# Mutations in a minibinder against a DUF7768 domain-containing protein

Target, a DUF7768 domain-containing protein: MGVNKFNSEGYYDPTPYVAITNVIKGLKTEKNSVFKPLVYICSPYLGNIEINVKKARTFCRFALEMNCIPLAPHLLFPQFMNDDIPQERELAMFMNMVLLGKCNELWVFGNTISNGMAQEIEKAKKRRQLIRYFNEKLQEVGSL

Starting binder: SYAGRLKRAARRLARRAAKLGNPTMREALRKMLELALKYAGQPDDIDAMILARQFVILFKILLEFGEKEDAEEAARN

Structure prediction before any mutation:
């Protein structure tokens, strides 16, 4: 039944821990062996959320194929934070800025720039971070 | 053992997050670790594994930031 497996509070459960350890080892190996840029995925979320989430997942896979490490906060924050709660919205905005500052590059996808995307682009410009633009066919273009 | 090392590593991250002074950040980090473990438990789903990696990265960055804030607050007092 799972009793012979460890889980959350010290119970042995090798499957989730093996998977998370492999992710952690991958991060350590990349730091110790070959540098891969951490790239912030800047793409729409609001509107047709289901479609925008599927597109963002595709952009993350694209970044992996380009030997980069994708970080897409708009895929992450909605899973545990509620924008309707001001304290959580403020924390999400703050975390978003911290994460952007830790990324090597900002990758902007698509032709439509939402207000949230514009704020991210402006911050990256002020920090003089490398910004790259891609159309929805994943072809790199100049600035929008 | 390998399993024992995994469990100890997860416990160390969770203990560090639980010590943060900011209660909203403590709760957010707790939820991120739960999500990282949830997605890491789906090794045949490439999107899940990508998300698991992102939650681990997010967790570590924010944990380090929260610890730095706590250290700066302690130095001012």
């Amino acid at each position: 039944m799972g009793v012979n497996k460890f889980n959350s509070e010290g119970y042995y459960d090798p499957t989730p821990y093996v998977a998370i350890t492999n992710v952690i080892k991958g991060l350590k190996t990349e730091k110790n062996s070959v540098f891969k840029p951490l790239v912030y995925i800047c793409s729409p979320y609001l509107g047709n959320i289901e479609i925008n989430v599927k597109k963002a997942r595709t952009f993350c896979r694209f970044a992996l194929e380009m030997n980069c490490i994708p970080l897409a906060p708009h895929l992450l924050f909605p899973q545990f934070m509620n924008d309707d709660i001001p304290q959580e919205r403020e924390l999400a905005m703050f975390m978003n800025m911290v994460l952007l500052g830790k990324c090597n590059e900002l990758w902007v996808f698509g032709n439509t720039i939402s207000n949230g995307m514009a704020q991210e682009i402006e911050k990256a410009k002020k920090r003089r971070q490398l910004i790259r633009y891609f159309n929805e066919k994943l072809q790199e273009v100049g600035s929008l | 053992s390998y399993a024992g090392r995994l469990k100890r590593a997860a416990r160390r991250l969770a203990r560090r997050a639980a010590k943060l002074g900011n209660p909203t950040m403590r709760e957010a980090l707790r939820k991120m670790l739960e999500l990282a473990l949830k997605y890491a438990g789906q090794p045949d789903d490439i999107d899940a594994m990508i998300l698991a990696r992102q939650f681990v990265i997010l967790f570590k960055i924010l944990l380090e930031f929260g610890e730095k804030e706590d250290a700066e607050e302690a130095a001012r007092n």

All structures and effects on binding described here are computational predictions, not measurements.

## 1. Ile61 to Asp

The starting binder is the first baseline, and its Ile61, in helix 3, rests against target Leu99 and Lys102. Predicted affinity after mutation to Asp stands far below that of the baseline. No reliable bound arrangement emerges, probably because a short, charged side chain is costly to bury beside leucine, even with a lysine nearby.

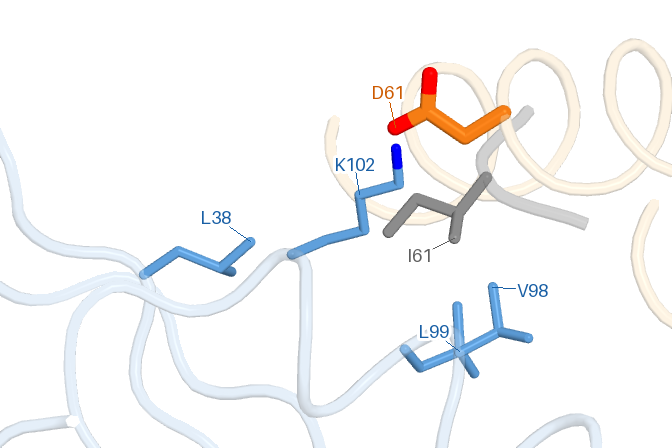
Binder Ile61 (gray) to Asp (orange), with target Leu38, Val98, Leu99 and Lys102 in blue. Throughout, dashed lines are the polar contacts of just the one model drawn; the text counts only contacts that most of the models share.

## 2. Gln54 to Ile

Binder Gln54, in helix 3, hydrogen-bonds to the backbone of target Pro70 and Ala72 and contacts Pro70, Leu71 and Leu76. The binder bearing Ile is predicted to underperform the baseline severely. It cannot be placed with confidence, plausibly because a hydrocarbon side chain leaves those backbone groups without a partner.

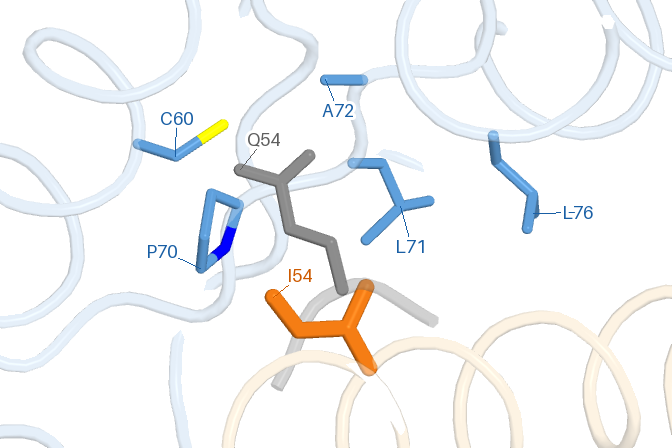
Binder Gln54 to Ile, with target Pro70, Leu71, Ala72 and Leu76.

## 3. Ile61 to Gln

This candidate puts Gln in place of binder Ile61, the neighbor of target Leu99 and Lys102. Modelling suggests much poorer binding. The complex is again uncertain. Since Gln is neutral, the position appears to need hydrophobic character, beyond simply lacking a charge.

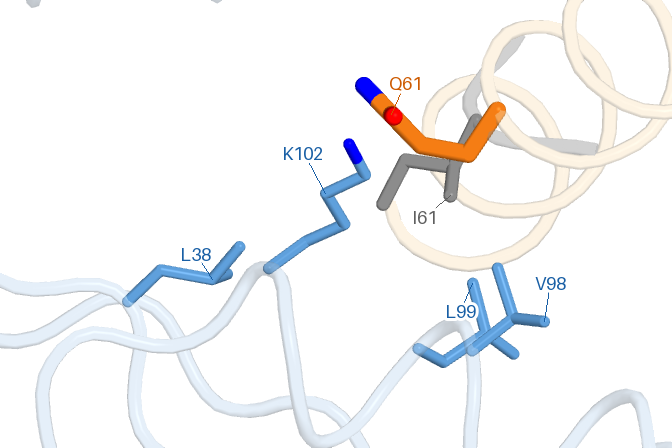
Binder Ile61 to Gln, with target Leu38, Val98, Leu99 and Lys102.

## 4. Met32 to Tyr and Ala40 to Tyr

In binder helix 2, Met32 contacts target Phe80 and Met95, while Ala40 contacts target Ala19 and Ile20. Put simply, Tyr at both positions is expected to make the binder stick far less tightly. No dependable pose results. The rings may crowd the interface, but neither mutation can be blamed individually.

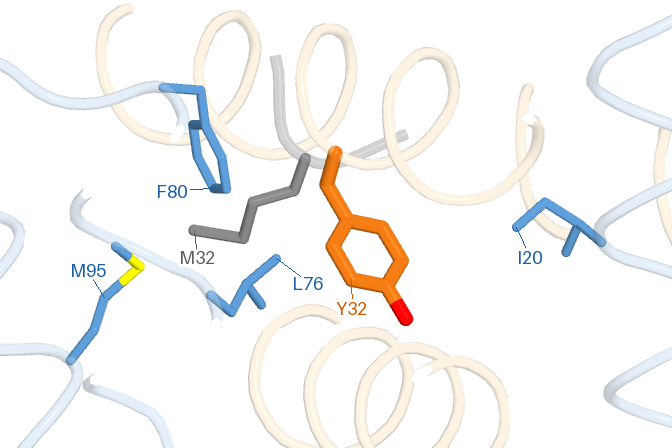
Binder Met32 to Tyr, with target Ile20, Leu76, Phe80 and Met95.

## 5. Tyr39 to Glu

Tyr39, in binder helix 2, lies against target Gln79 and hydrogen-bonds to it. Introduced here, Glu compromises the predicted affinity. It only grazes Gln79, and the binder shifts, losing contacts with target Tyr17, Ile20 and Val23. A flexible carboxylate apparently cannot replace a ring that both packs and hydrogen-bonds.

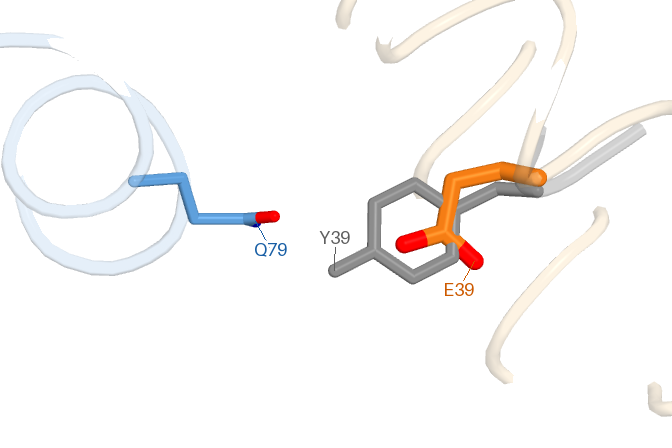
Binder Tyr39 to Glu near target Gln79, with the old binder overlaid on the new pose.

## 6. Ala28 to Gly

Ala28, in binder helix 2, makes only light contact with target Phe80 and Leu91. Computed affinity after mutation to Gly stands about level with that of the baseline, which is retained. Gly still brushes Phe80 in a shifted pose, so the lost methyl group seems to contribute little.

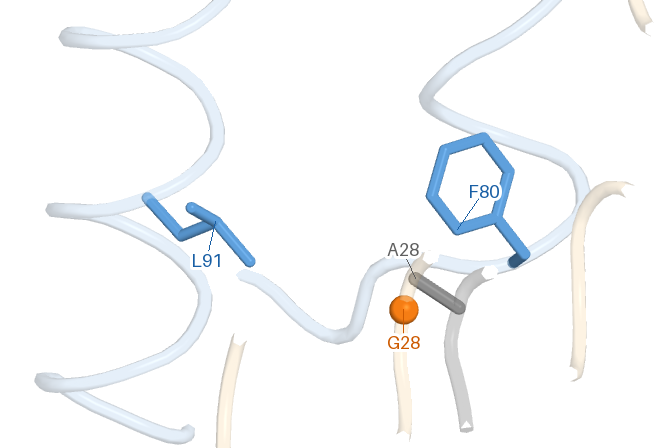
Binder Ala28 to Gly, with target Phe80 and Leu91.

## 7. Tyr39 to Arg

Arg replaces binder Tyr39, the hydrogen-bond partner of target Gln79. This candidate is predicted to underperform the baseline by a wide margin. Arg scarcely meets Gln79 and the pose moves: binder Lys31 gains a salt bridge to target Glu88, while binder Asp47 loses its bridge to target Arg61. That loss may compound the removal of the ring.

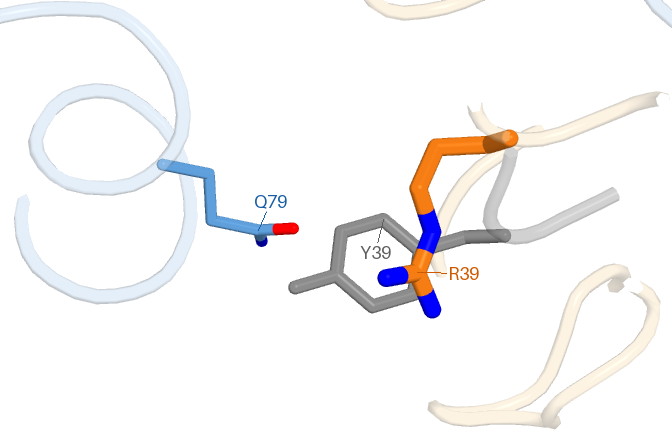
Binder Tyr39 to Arg, with target Gln79.

## 8. Leu35 to Tyr

Leu35, in binder helix 2, sits against target Gln79 and Phe80. Modelling Tyr here suggests essentially unchanged binding, and the baseline stays. In a shifted pose, Tyr contacts Gln79 and hydrogen-bonds to its backbone but leaves Phe80. The polar gain may offset the lost hydrophobic packing.

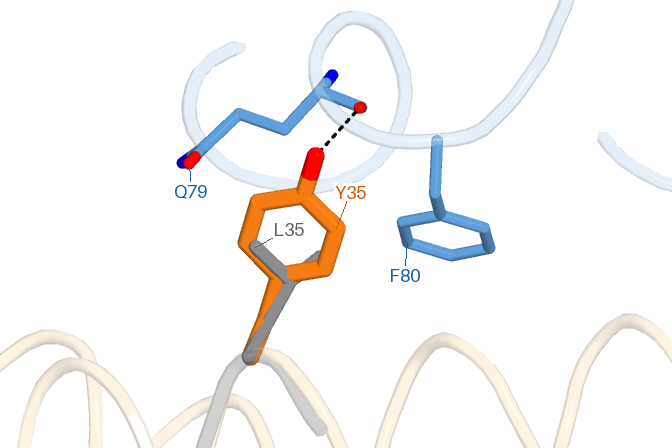
Binder Leu35 to Tyr, with target Gln79 and Phe80.

## 9. Tyr39 to Thr

Binder Tyr39, which packs and hydrogen-bonds with target Gln79, becomes Thr. The mutation is expected to make the binder stick less tightly than the baseline. Thr has no lasting target contact, and the pose changes. Although it retains a hydroxyl, it is probably too short to reach Gln79.

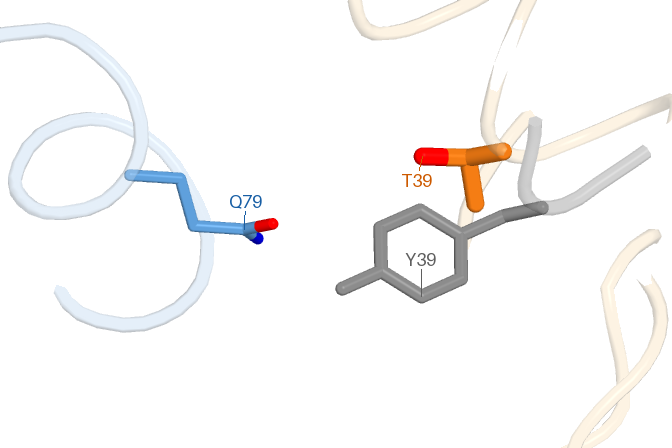
Binder Tyr39 to Thr, with target Gln79.

## 10. Lys31 to Ser

Lys31, in binder helix 2, leans on target Phe80. Introduced here, Ser gives a computed affinity far below the baseline's. Ser still contacts Phe80, but the binder moves, separating its Asp47 from target Arg57 and breaking the hydrogen bond from its Gln54 to target Pro70. Lysine's long aliphatic stem may cover the ring better, though the contacts do not explain so large a drop.

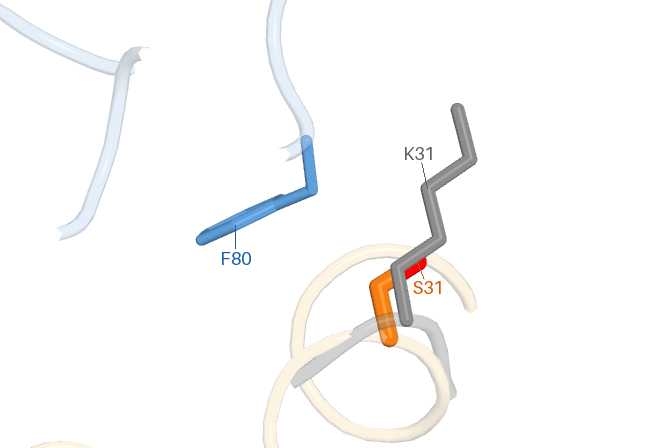
Binder Lys31 to Ser, with target Phe80.

## 11. Phe55 to Arg

Phe55, in binder helix 3, nestles among target Leu76, Gln79 and Phe80. Predicted affinity after mutation to Arg stands below that of the baseline. The pose adjusts, and Arg keeps only Leu76. Its charged tip is likely a poor substitute for an aromatic ring on this largely nonpolar patch.

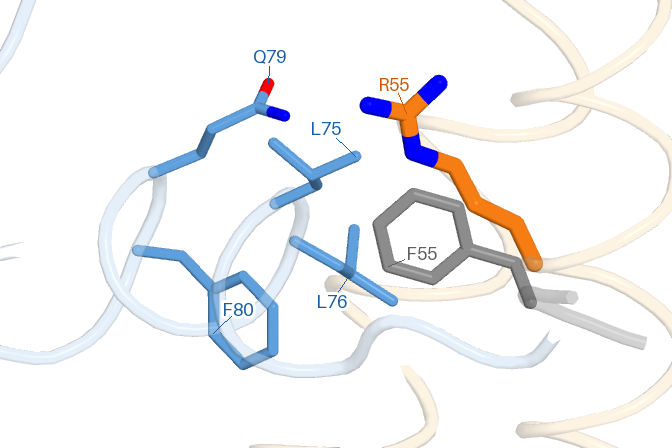
Binder Phe55 to Arg, with target Leu75, Leu76, Gln79 and Phe80.

## 12. Met32 to Ser

Binder Met32 touches target Phe80 and Met95. The binder bearing Ser is predicted to outperform the baseline and replaces it. Ser keeps only Phe80. In the altered pose, binder Leu62 reaches target Leu99, while some contacts lapse, including the hydrogen bond from binder Gln54 to target Pro70. A smaller side chain may let the helices settle more favorably.

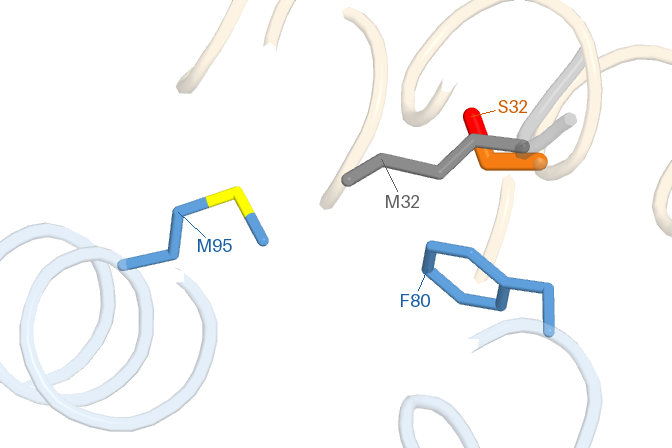
Binder Met32 to Ser, with target Phe80 and Met95.

## 13. Tyr39 to His

In the Ser32 baseline, binder Tyr39 still packs and hydrogen-bonds with target Gln79. Modelling His here suggests about the same binding, so Tyr stays. His preserves the hydrogen bond, and a shift restores the one between binder Gln54 and target Pro70. Set against Glu, Arg and Thr, this implies that a ring able to hydrogen-bond to Gln79 suits the position.

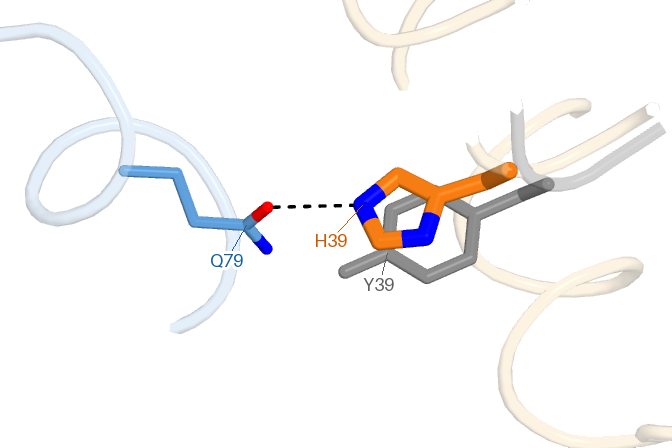
Binder Tyr39 to His, with target Gln79.

## 14. Lys7 to Val and Ala28 to Val

Binder Lys7, in helix 1, has no persistent target contact, and binder Ala28 now skims target Phe80 and Met95. Put simply, Val at both positions is predicted to make the binder stick more tightly, and both mutations enter the baseline. Val7 remains unengaged, whereas Val28 packs against Phe80 and Met95. Filling that hydrophobic gap is a plausible cause, although neither mutation is tested alone.

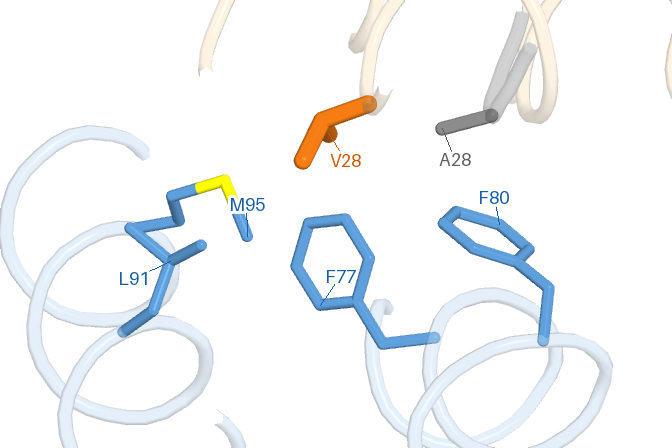
Binder Ala28 to Val, with target Phe77, Phe80, Leu91 and Met95.

## 15. Tyr2 to Thr and Gln54 to Leu

Binder Tyr2, in helix 1, now rests on target Leu27. Binder Gln54 contacts target Pro70 and Leu71 and hydrogen-bonds to the Ala72 backbone. Introduced together, Thr2 and Leu54 severely compromise predicted affinity relative to the baseline. The pose shifts, Thr2 disengages, and Leu54 hardly reaches target Val23 and Pro70. Lost backbone bonding would fit the earlier Ile54 result, but Thr2 may also contribute.

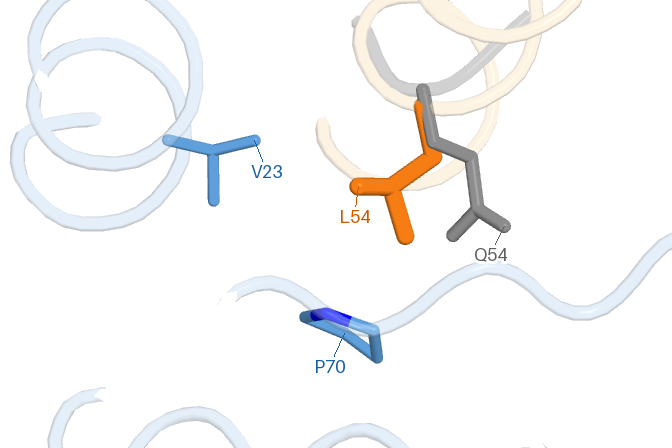
Binder Gln54 to Leu near target Val23 and Pro70, with the old binder overlaid on the new pose.

## 16. Phe59 to Met

Phe59, in binder helix 3, makes no regular contact with the target. Predicted affinity after mutation to Met stands above that of the baseline, and the mutation is kept. Met also stays off the target. Elsewhere, binder Thr24, Tyr39 and Ile46 gain packing with target Leu91, Gln79 and Ile24, respectively, while binder Leu35 and Phe55 lose some. The effect is presumably indirect, perhaps through packing between the binder's helices.

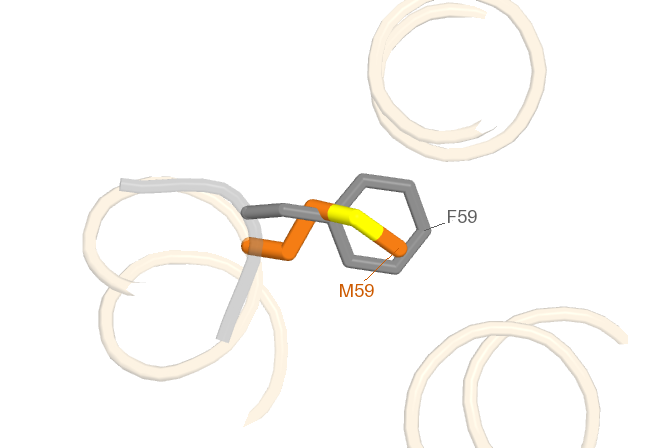
Binder Phe59 to Met, with no target residue close enough to be drawn.

## Final design and target preferences

The best design carries Lys7 to Val, Ala28 to Val, Met32 to Ser and Phe59 to Met. It is predicted to bind far better than the start, with a confidently modelled interface.

Final binder: SYAGRLVRAARRLARRAAKLGNPTMREVLRKSLELALKYAGQPDDIDAMILARQFVILMKILLEFGEKEDAEEAARN

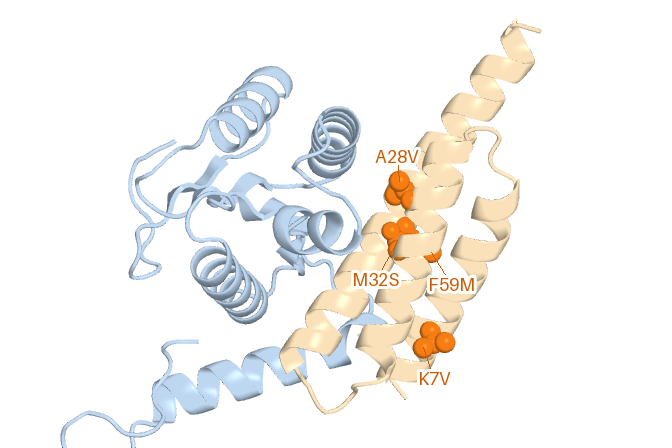
The final complex, with the target pale blue, the binder pale orange and side chains that differ from the start as orange spheres.

The predictions favor a hydrophobic face on binder helix 3. Its Leu51, Phe55, Ile57 and Leu58 cover target Leu71 and Leu75 to Phe77, while its Ile61, Leu62 and Phe65 cover target Phe94, Met95, Val98 and Leu99. Polar contacts accompany this face: binder Gln54 hydrogen-bonds to the target backbone at Pro70 and Ala72, and binder Asp47 and Arg53 form salt bridges with target Arg61 and Glu30, respectively.

On binder helix 2, the predictions favor long Lys31 and small Ser32 near target Phe80, and Tyr or His at position 39 for target Gln79. Binder position 35 accepts Leu or Tyr, and Val28 is favored, at least together with Val7. Off the interface, Met is preferred to Phe at binder position 59.

They disfavor binders with polar residues at 61, aliphatic residues at 54, Arg at 55, Ser at 31, paired tyrosines at 32 and 40, or Glu, Arg or Thr at 39.